The target was an OmpR/PhoB-type domain-containing protein from Chloroflexota.

Target sequence: MNINELDLLQSLMQQLGAVIAYSRLKQKAWGDTVVTDAAVHMAIRRLHKKLNCSNRKVRLIRDHRGIGYSLSIP

Starting minibinder sequence: SARQLIRSVDRLGNRMARALLTDDFTPRDAEGYRRAIRRLTRRYRAERGLTPAERRMLKAKLALGKIFLRKFNRILAANQ

Predicted structure:
């Protein structure tokens, strides 16, 4: 299990529907470790693959380009 | 109580999320999640102490739980 993925998912679930800023996601999943936006994008991509394993028409995690991510129910 | 319901929904959601991401669950676990979602949905419908915001939040979290349950079931079927 990748602990960063679980922290990201739980953060998005806590405020379901809300756009969570990249900086907030970095803090929640990596704490004080300095990481790039690319690290967040890669972790979200892995998480998205696990959540949408065989249904490509259902996109639960949305990228709000330049802002952050949201988890929402279609 | 409204507070107990909110905590129970969050605990179940977190447990399901962990199980899904670690791929550590059995058909018995999935059945337990299904029963828990049904029970919490009934409690949600009966609870009168929720604010409108809490009601919207819990409705969405229960819907997410049902989506997680469908993913558990698809994974288990694929592993047969």
């Amino acid at each position: 299990m990748n602990i960063n993925e679980l922290d990201l998912l739980q953060s998005l679930m806590q405020q379901l529907g809300a756009v969570i800023a990249y900086s907030r996601l970095k803090q929640k999943a990596w704490g004080d470790t300095v990481v790039t936006d690319a690290a967040v994008h890669m972790a979200i991509r892995r998480l998205h693959k696990k959540l949408n394993c065989s249904n490509r028409k259902v996109r639960l995690i949305r990228d709000h380009r330049g802002i952050g991510y949201s988890l929402s129910i279609p | 109580s409204a507070r107990q319901l909110i905590r129970s929904v969050d605990r179940l959601g977190n447990r399901m999320a962990r199980a899904l991401l670690t791929d550590d669950f059995t058909p018995r676990d999935a059945e337990g999640y299904r029963r828990a979602i049904r029970r919490l949905t009934r409690r949600y419908r009966a609870e009168r102490g929720l604010t409108p915001a809490e009601r919207r939040m819990l409705k969405a979290k229960l819907a997410l739980g049902k989506i997680f349950l469908r993913k558990f079931n698809r994974i288990l079927a694929a592993n047969q």

All structures and effects on binding described here came from computation rather than measurement.

The first mutant of the binder, Phe68→Tyr + Ile75→Met, was predicted to be severely damaging. Phe68, in helix 3, had rested against target Met13 and Leu51, while Ile75 had made no lasting contact. The model could not place the mutant reliably, so there were no new contacts to compare. Burying a tyrosine hydroxyl among nonpolar side chains may have been costly, although the two substitutions were not tested separately.

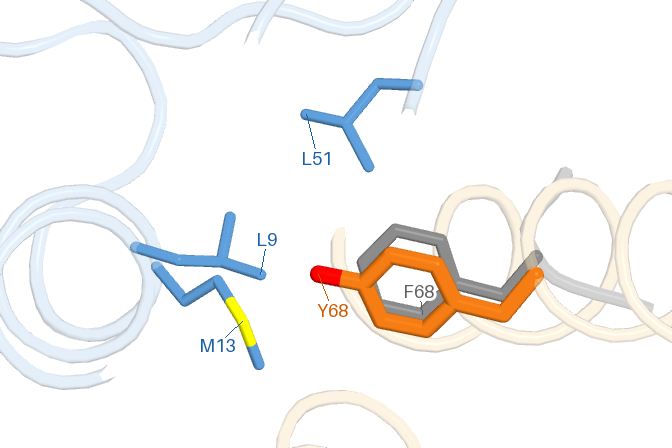
Phe68→Tyr near target Leu9, Met13 and Leu51, with the old side chain in gray, the new one in orange and target residues in blue. Here and below, any dashes link polar atoms that lie close in one sampled model; the text counts only contacts that most of the models share.

With Leu20→Trp in helix 1, the modelled interface deteriorated. The leucine had only grazed target Leu51, whereas the indole lay against target Leu9, Lys50 and Leu51. Binder Met57 also reached target Gln15, but binder Leu21 lost its contact with target Glu5. The large ring may have disturbed the fit of its neighbour, and the added contacts brought no net benefit.

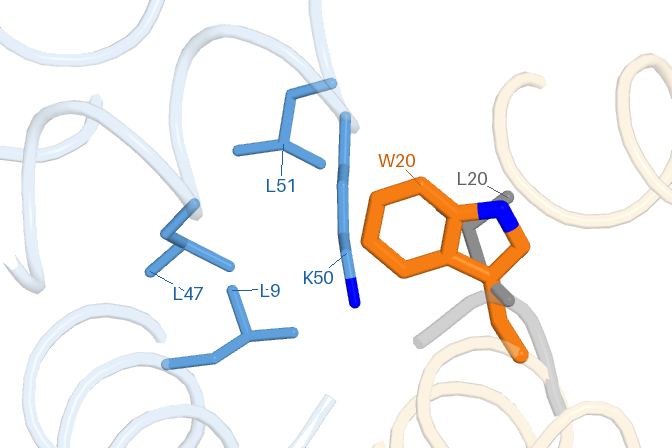
Leu20→Trp with target Leu9, Leu47, Lys50 and Leu51.

Ala17→Leu + Ile75→Thr made the binder far less likely to bind, by the model. Ala17 in helix 1 had sat against target Leu9 and Met13, and no dependable pose emerged after the change. A space that suited a methyl group plausibly had no room for leucine. Ile75 lay outside the interface, but replacing it could have affected the binder's own packing.

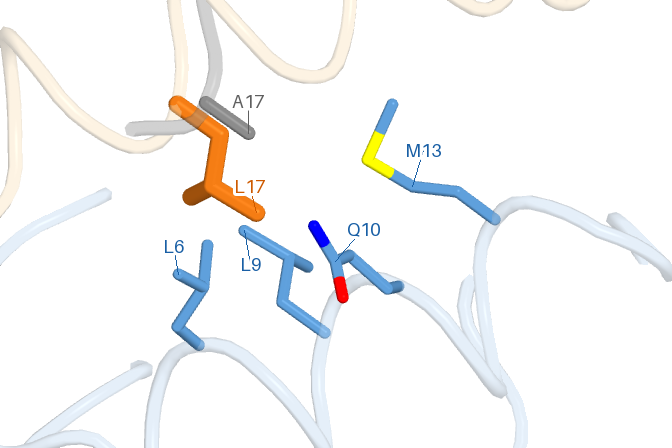
Ala17→Leu with target Leu6, Leu9, Gln10 and Met13.

The predicted effect of Asp10→Glu + Asn14→Arg, both in helix 1, was negative. Glu10 brushed target Gln14 just as the aspartate had, and Arg14 took over the asparagine's contact with target Gln10. The longer side chains found no new partners, and the contacts did not explain the decline.

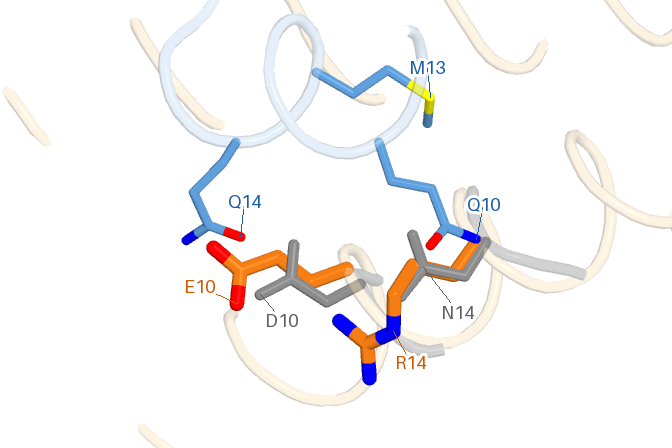
Asp10→Glu + Asn14→Arg with target Gln10, Met13 and Gln14.

Arg74→Phe was predicted to be tolerated. The arginine, late in helix 3, had made only glancing contact with target Ser54, and the phenylalanine leaned on the adjacent Cys53 instead. Exchanging a charge for an aromatic ring made little difference, suggesting that this edge of the site contributed little. The starting design remained the running best.

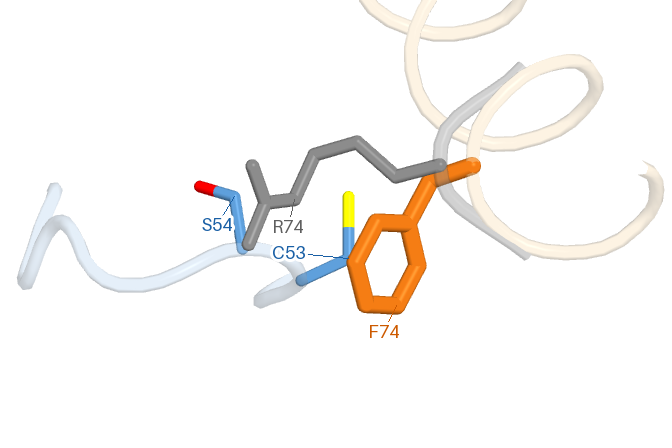
Arg74→Phe beside target Cys53 and Ser54.

For Leu21→Gln + Phe68→Leu the predicted effect was negative, and the binder adopted a different pose. Leu21 in helix 1 had nestled among target Glu5, Leu6, Leu9, Leu47 and Lys50, with its backbone hydrogen-bonded to Lys50. Gln21 instead lay against target Gln14 and bonded to the backbone of target Met13. Leu68 kept target Met13 but exchanged Leu51 for Leu9. Making one hydrophobic anchor polar while shrinking another probably removed much of what had favored the original arrangement.

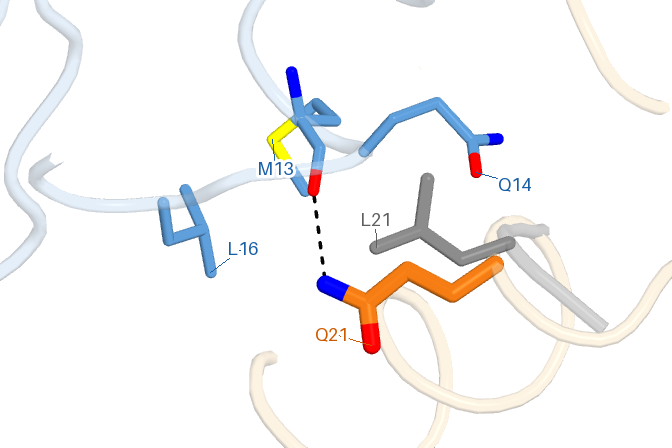
Leu21→Gln with target Met13, Gln14 and Leu16, with the old binder laid onto the new pose.

The modelled interface improved with Lys71→Gln + Phe72→Ile in helix 3. Lys71 had touched target Leu51 and hydrogen-bonded to its backbone. Gln71 bonded to the backbone of target Lys50 instead, and binder Phe68 gained contact with target Leu9. Neither residue at position 72 engaged the target steadily. The neutral amide may have suited the end of this target helix better, or Ile72 may have helped indirectly by letting Phe68 settle. Both substitutions were carried forward in the new running best.

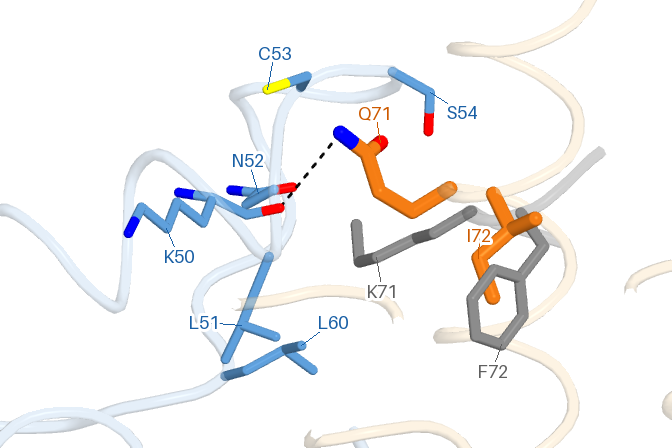
Lys71→Gln + Phe72→Ile with target Lys50, Leu51, Asn52, Cys53, Ser54 and Leu60.

Leu21→Tyr + Gln71→Lys was less likely to bind than the running best, by the model. Tyr21 kept most of the leucine's partners and formed hydrogen bonds to target Glu5 and, through its backbone, target Lys50, but it no longer touched target Leu9. The restored Lys71 returned to target Leu51, and binder Lys61 met target Leu16. Binder Phe68 also lost target Leu9. Poorer coverage of that leucine may have outweighed the polar gains, with either substitution potentially responsible.

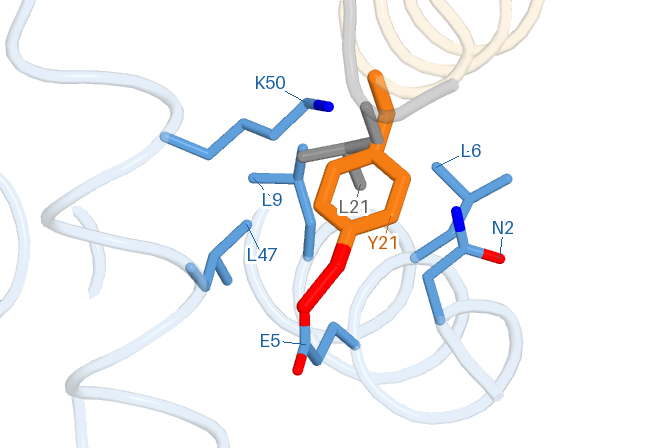
Leu21→Tyr with target Asn2, Glu5, Leu6, Leu9, Leu47 and Lys50.

Met57→Gln, in helix 3, was predicted to be advantageous. The methionine had had no consistent partner, whereas the glutamine lay along target Gln15 and Leu16 and hydrogen-bonded to the Leu16 backbone. One helical turn away, binder Lys61 gained a bond to the backbone of target Gln14 and a contact with Leu16. An amide offers hydrogen bonding that methionine largely lacks, which probably suited the exposed backbone of this target loop. Gln57 joined Gln71 and Ile72 in the running best.

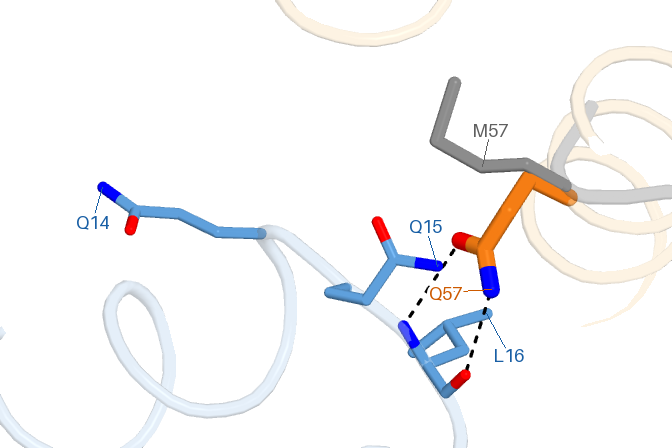
Met57→Gln with target Gln14, Gln15 and Leu16.

The modelled interface deteriorated sharply with Arg18→Ile + Leu64→Tyr. Ile18 in helix 1 kept the arginine's contact with target Leu6. Leu64 in helix 3 had fitted against target Met13 and Ile73. Tyr64 gave up Ile73, spread over target Met13, Leu16, Leu60, Leu71 and Pro74, and bonded to the backbone of target Ser72. Binder Ala63 also reached Pro74. Across the interface, however, binder Ala17 lost target Leu9 and Met13, and binder Leu21 lost Leu9. The bulkier ring may have levered helix 1 away, though a role for Ile18 could not be excluded.

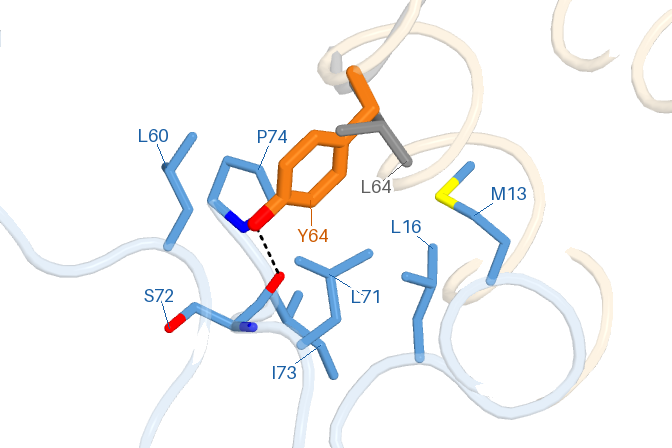
Leu64→Tyr with target Met13, Leu16, Leu60, Leu71, Ser72, Ile73 and Pro74.

Leu20→Tyr + Ala60→Ile had a strongly negative predicted effect. Where Leu20 had skimmed target Lys50 and Leu51, the tyrosine lay against Lys50 and bonded to its backbone. Ile60 in helix 3 kept the alanine's contact with target Leu16 and extended to target Ile73, while binder Ala63 and Leu64 both lost Ile73. The enlarged side chains seemed to gain their contacts at the expense of existing packing.

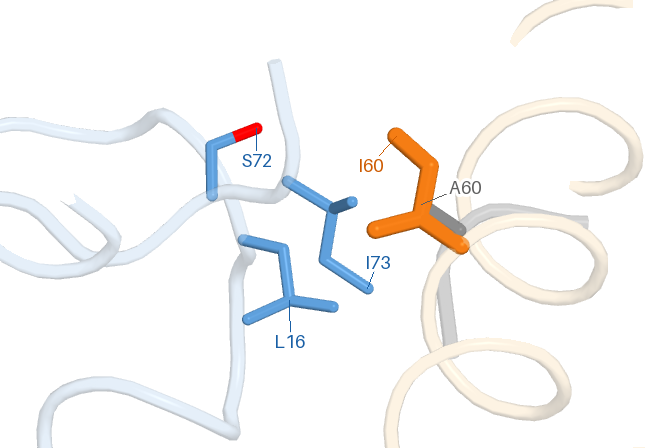
Ala60→Ile with target Leu16, Ser72 and Ile73.

By the model, Leu64→Glu + Arg74→Gln was much less likely to bind. No reliable pose was found. Leu64 had covered target Met13 and Ile73, where a carboxylate would be shielded from water without an obvious compensating charge. That seemed a likelier cause than the loss of Arg74, which had only brushed target Ser54 and had earlier tolerated phenylalanine.

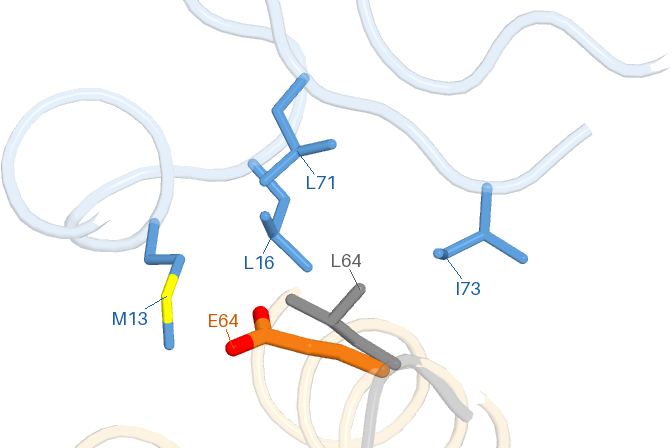
Leu64→Glu with target Met13, Leu16, Leu71 and Ile73, with the mutant laid onto the earlier design's pose.

Lys61→Trp + Arg74→Leu was predicted to be highly damaging. Trp61 still touched target Leu16, but its hydrogen bond went to the backbone of target Met13 rather than Gln14. Binder Gln57 lost all its contacts with target Gln15 and Leu16, including the backbone bond. Leu74 lost the arginine's faint contact with target Ser54. The rigid indole probably crowded a loop that the slender, flexible lysine had been able to share with Gln57.

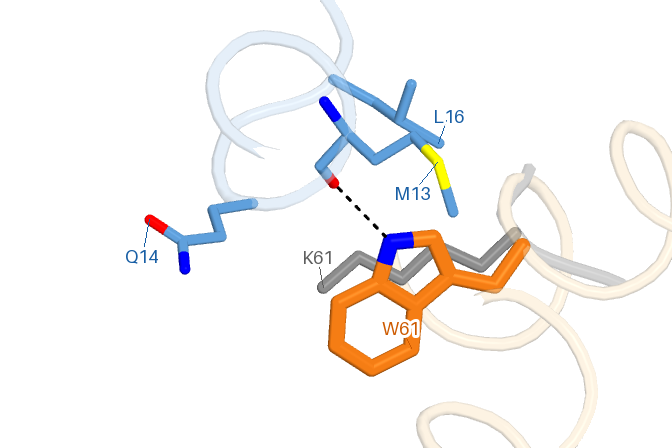
Lys61→Trp with target Met13, Gln14 and Leu16.

The predicted effect of Asp23→Thr was neutral. This position lay in the binder loop after helix 1, and neither side chain held a steady contact with the target. Removing the charge apparently mattered little there, and the running best kept its aspartate.

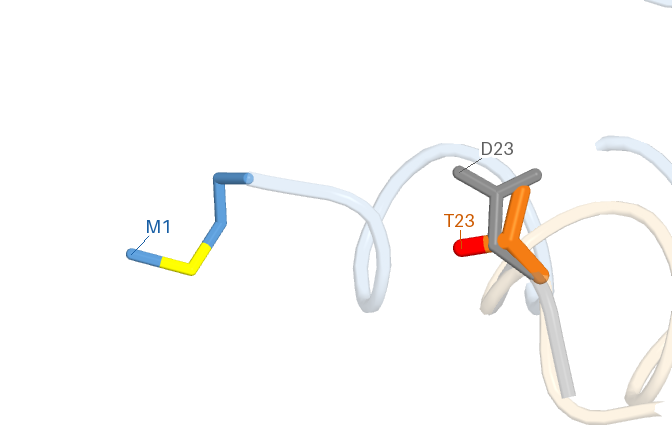
Asp23→Thr with target Met1.

With Ala17→Pro + Gln57→Asn, the modelled interface deteriorated greatly. Pro17 only skimmed target Leu6, Leu9 and Met13, in place of the alanine's firmer contact with the latter two, and binder Leu21 lost Leu9. Proline lacks a backbone NH and may have distorted helix 1. Asn57, a methylene shorter than glutamine, hardly reached target Leu16 and made no backbone bond, while binder Lys61 lost its bond to target Gln14. Contacts suffered at both sites, so neither substitution could take sole blame.

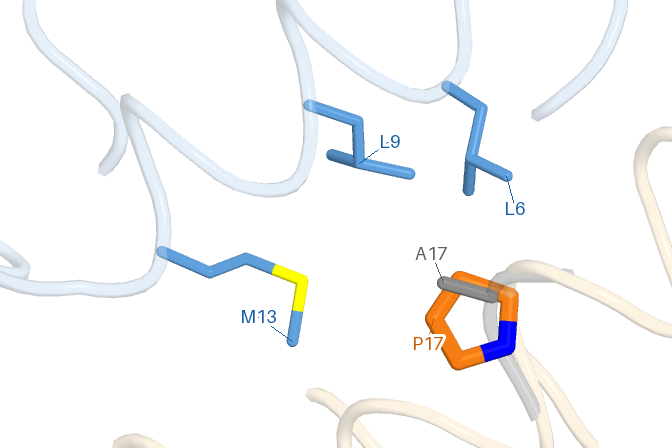
Ala17→Pro with target Leu6, Leu9 and Met13.

Gln57→Ser + Arg74→Gln was predicted to be damaging. Ser57 lost the glutamine's hold on target Gln15 and Leu16, presumably because it was too short. Gln74 settled against target Ser54 and hydrogen-bonded to it, a closer contact than the arginine had made. This peripheral bond apparently did not compensate for the loss at the loop.

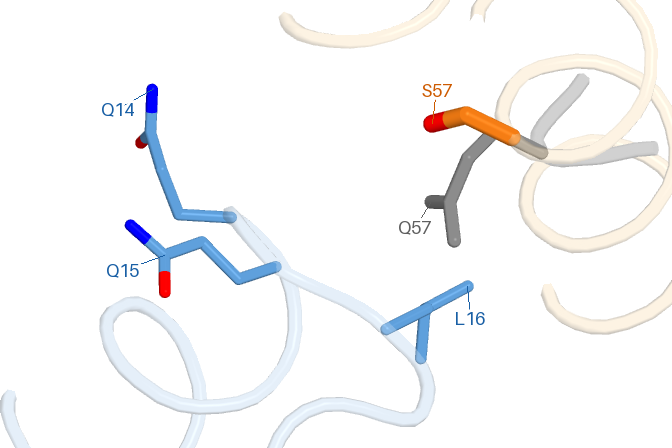
Gln57→Ser with target Gln14, Gln15 and Leu16.

Ile67→Phe left the modelled interface about as good as before. The ring in helix 3 rested on the same target residues as the isoleucine, Leu60 and Ile73, and binder Thr22 picked up a contact with target Met1. This spot appeared to have room for a larger hydrophobic group without rewarding it, and the running best retained Ile67.

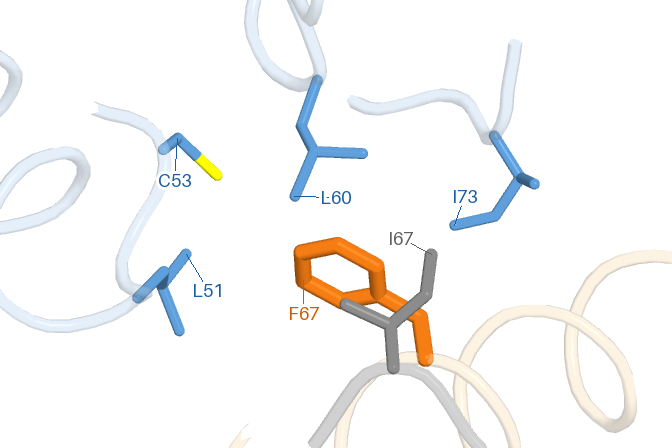
Ile67→Phe with target Leu51, Cys53, Leu60 and Ile73.

For Gln57→His + Phe68→Thr, the predicted effect was severely negative. The model gave no trustworthy placement. Phe68 had spanned target Leu9, Met13 and Leu51, a nonpolar surface that a small, polar threonine was unlikely to cover. Histidine may also have failed to reproduce the glutamine's bond to the backbone of target Leu16, and the two effects could not be separated.

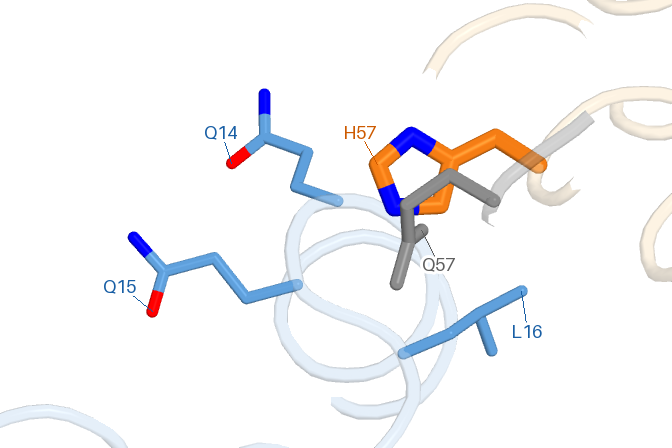
Gln57→His with target Gln14, Gln15 and Leu16.

Ala60→Ile on its own made the binder less likely to bind, by the model. The isoleucine again kept target Leu16 and added target Ile73, and binder Ala63 again lost Ile73. This suggested that the branched side chain held helix 3 slightly away from the target. The decline was smaller than with Leu20→Tyr + Ala60→Ile, implying that Tyr20 had added to the damage in that pair.

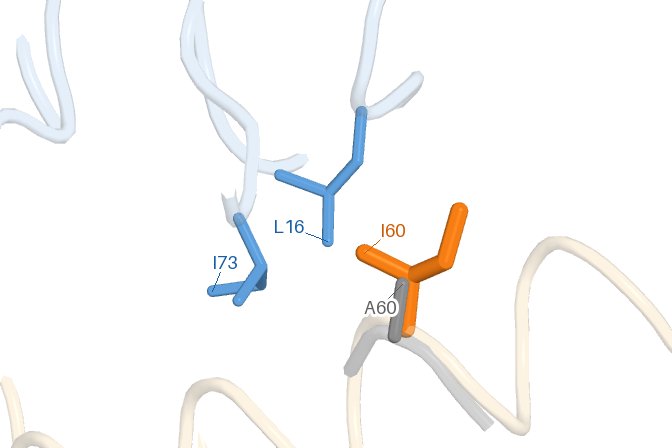
Ala60→Ile with target Leu16 and Ile73.

The best design overall carried Met57→Gln + Lys71→Gln + Phe72→Ile. It had a confidently modelled interface and was far more likely to bind than the starting design, by the model.

Final minibinder sequence: SARQLIRSVDRLGNRMARALLTDDFTPRDAEGYRRAIRRLTRRYRAERGLTPAERRQLKAKLALGKIFLRQINRILAANQ

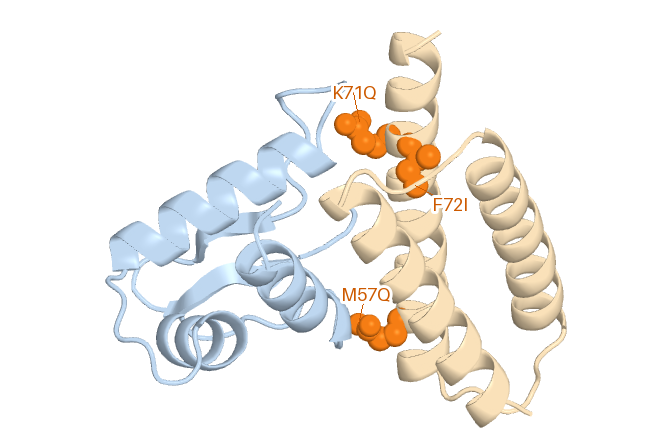
The whole final complex, with the target in pale blue, the binder in pale orange and the side chains that differ from the start as orange spheres.

The predictions favored a closely fitted hydrophobic centre. On binder helix 1, this meant a small Ala17 against target Leu9 and Met13, and Leu21 among target Leu6, Leu9 and Leu47, with Arg18 alongside on Leu6. On helix 3, it meant an aliphatic Leu64 on target Met13 and Ile73, an aromatic Phe68 over target Leu9, Met13 and Leu51, and small alanines at 60 and 63 facing target Leu16 and Ile73. Either isoleucine or phenylalanine served at 67.

At the edges, the model preferred long polar side chains that reached the target's backbone: binder Gln57 to Leu16, Lys61 to Gln14, and Gln71, introduced together with Ile72, to Lys50. Binder positions 23 and 74 each accepted a different residue without benefit.

The predictions disfavored aromatic bulk at binder position 20 and isoleucine at 60. Mutants with two substitutions also argued, less directly, against leucine or proline at 17, shorter side chains at 57, tryptophan at 61, and polar groups at 21, 64 or 68. New contacts tended to be a poor trade when they displaced the packing already in place on target Leu9, Met13 and Ile73.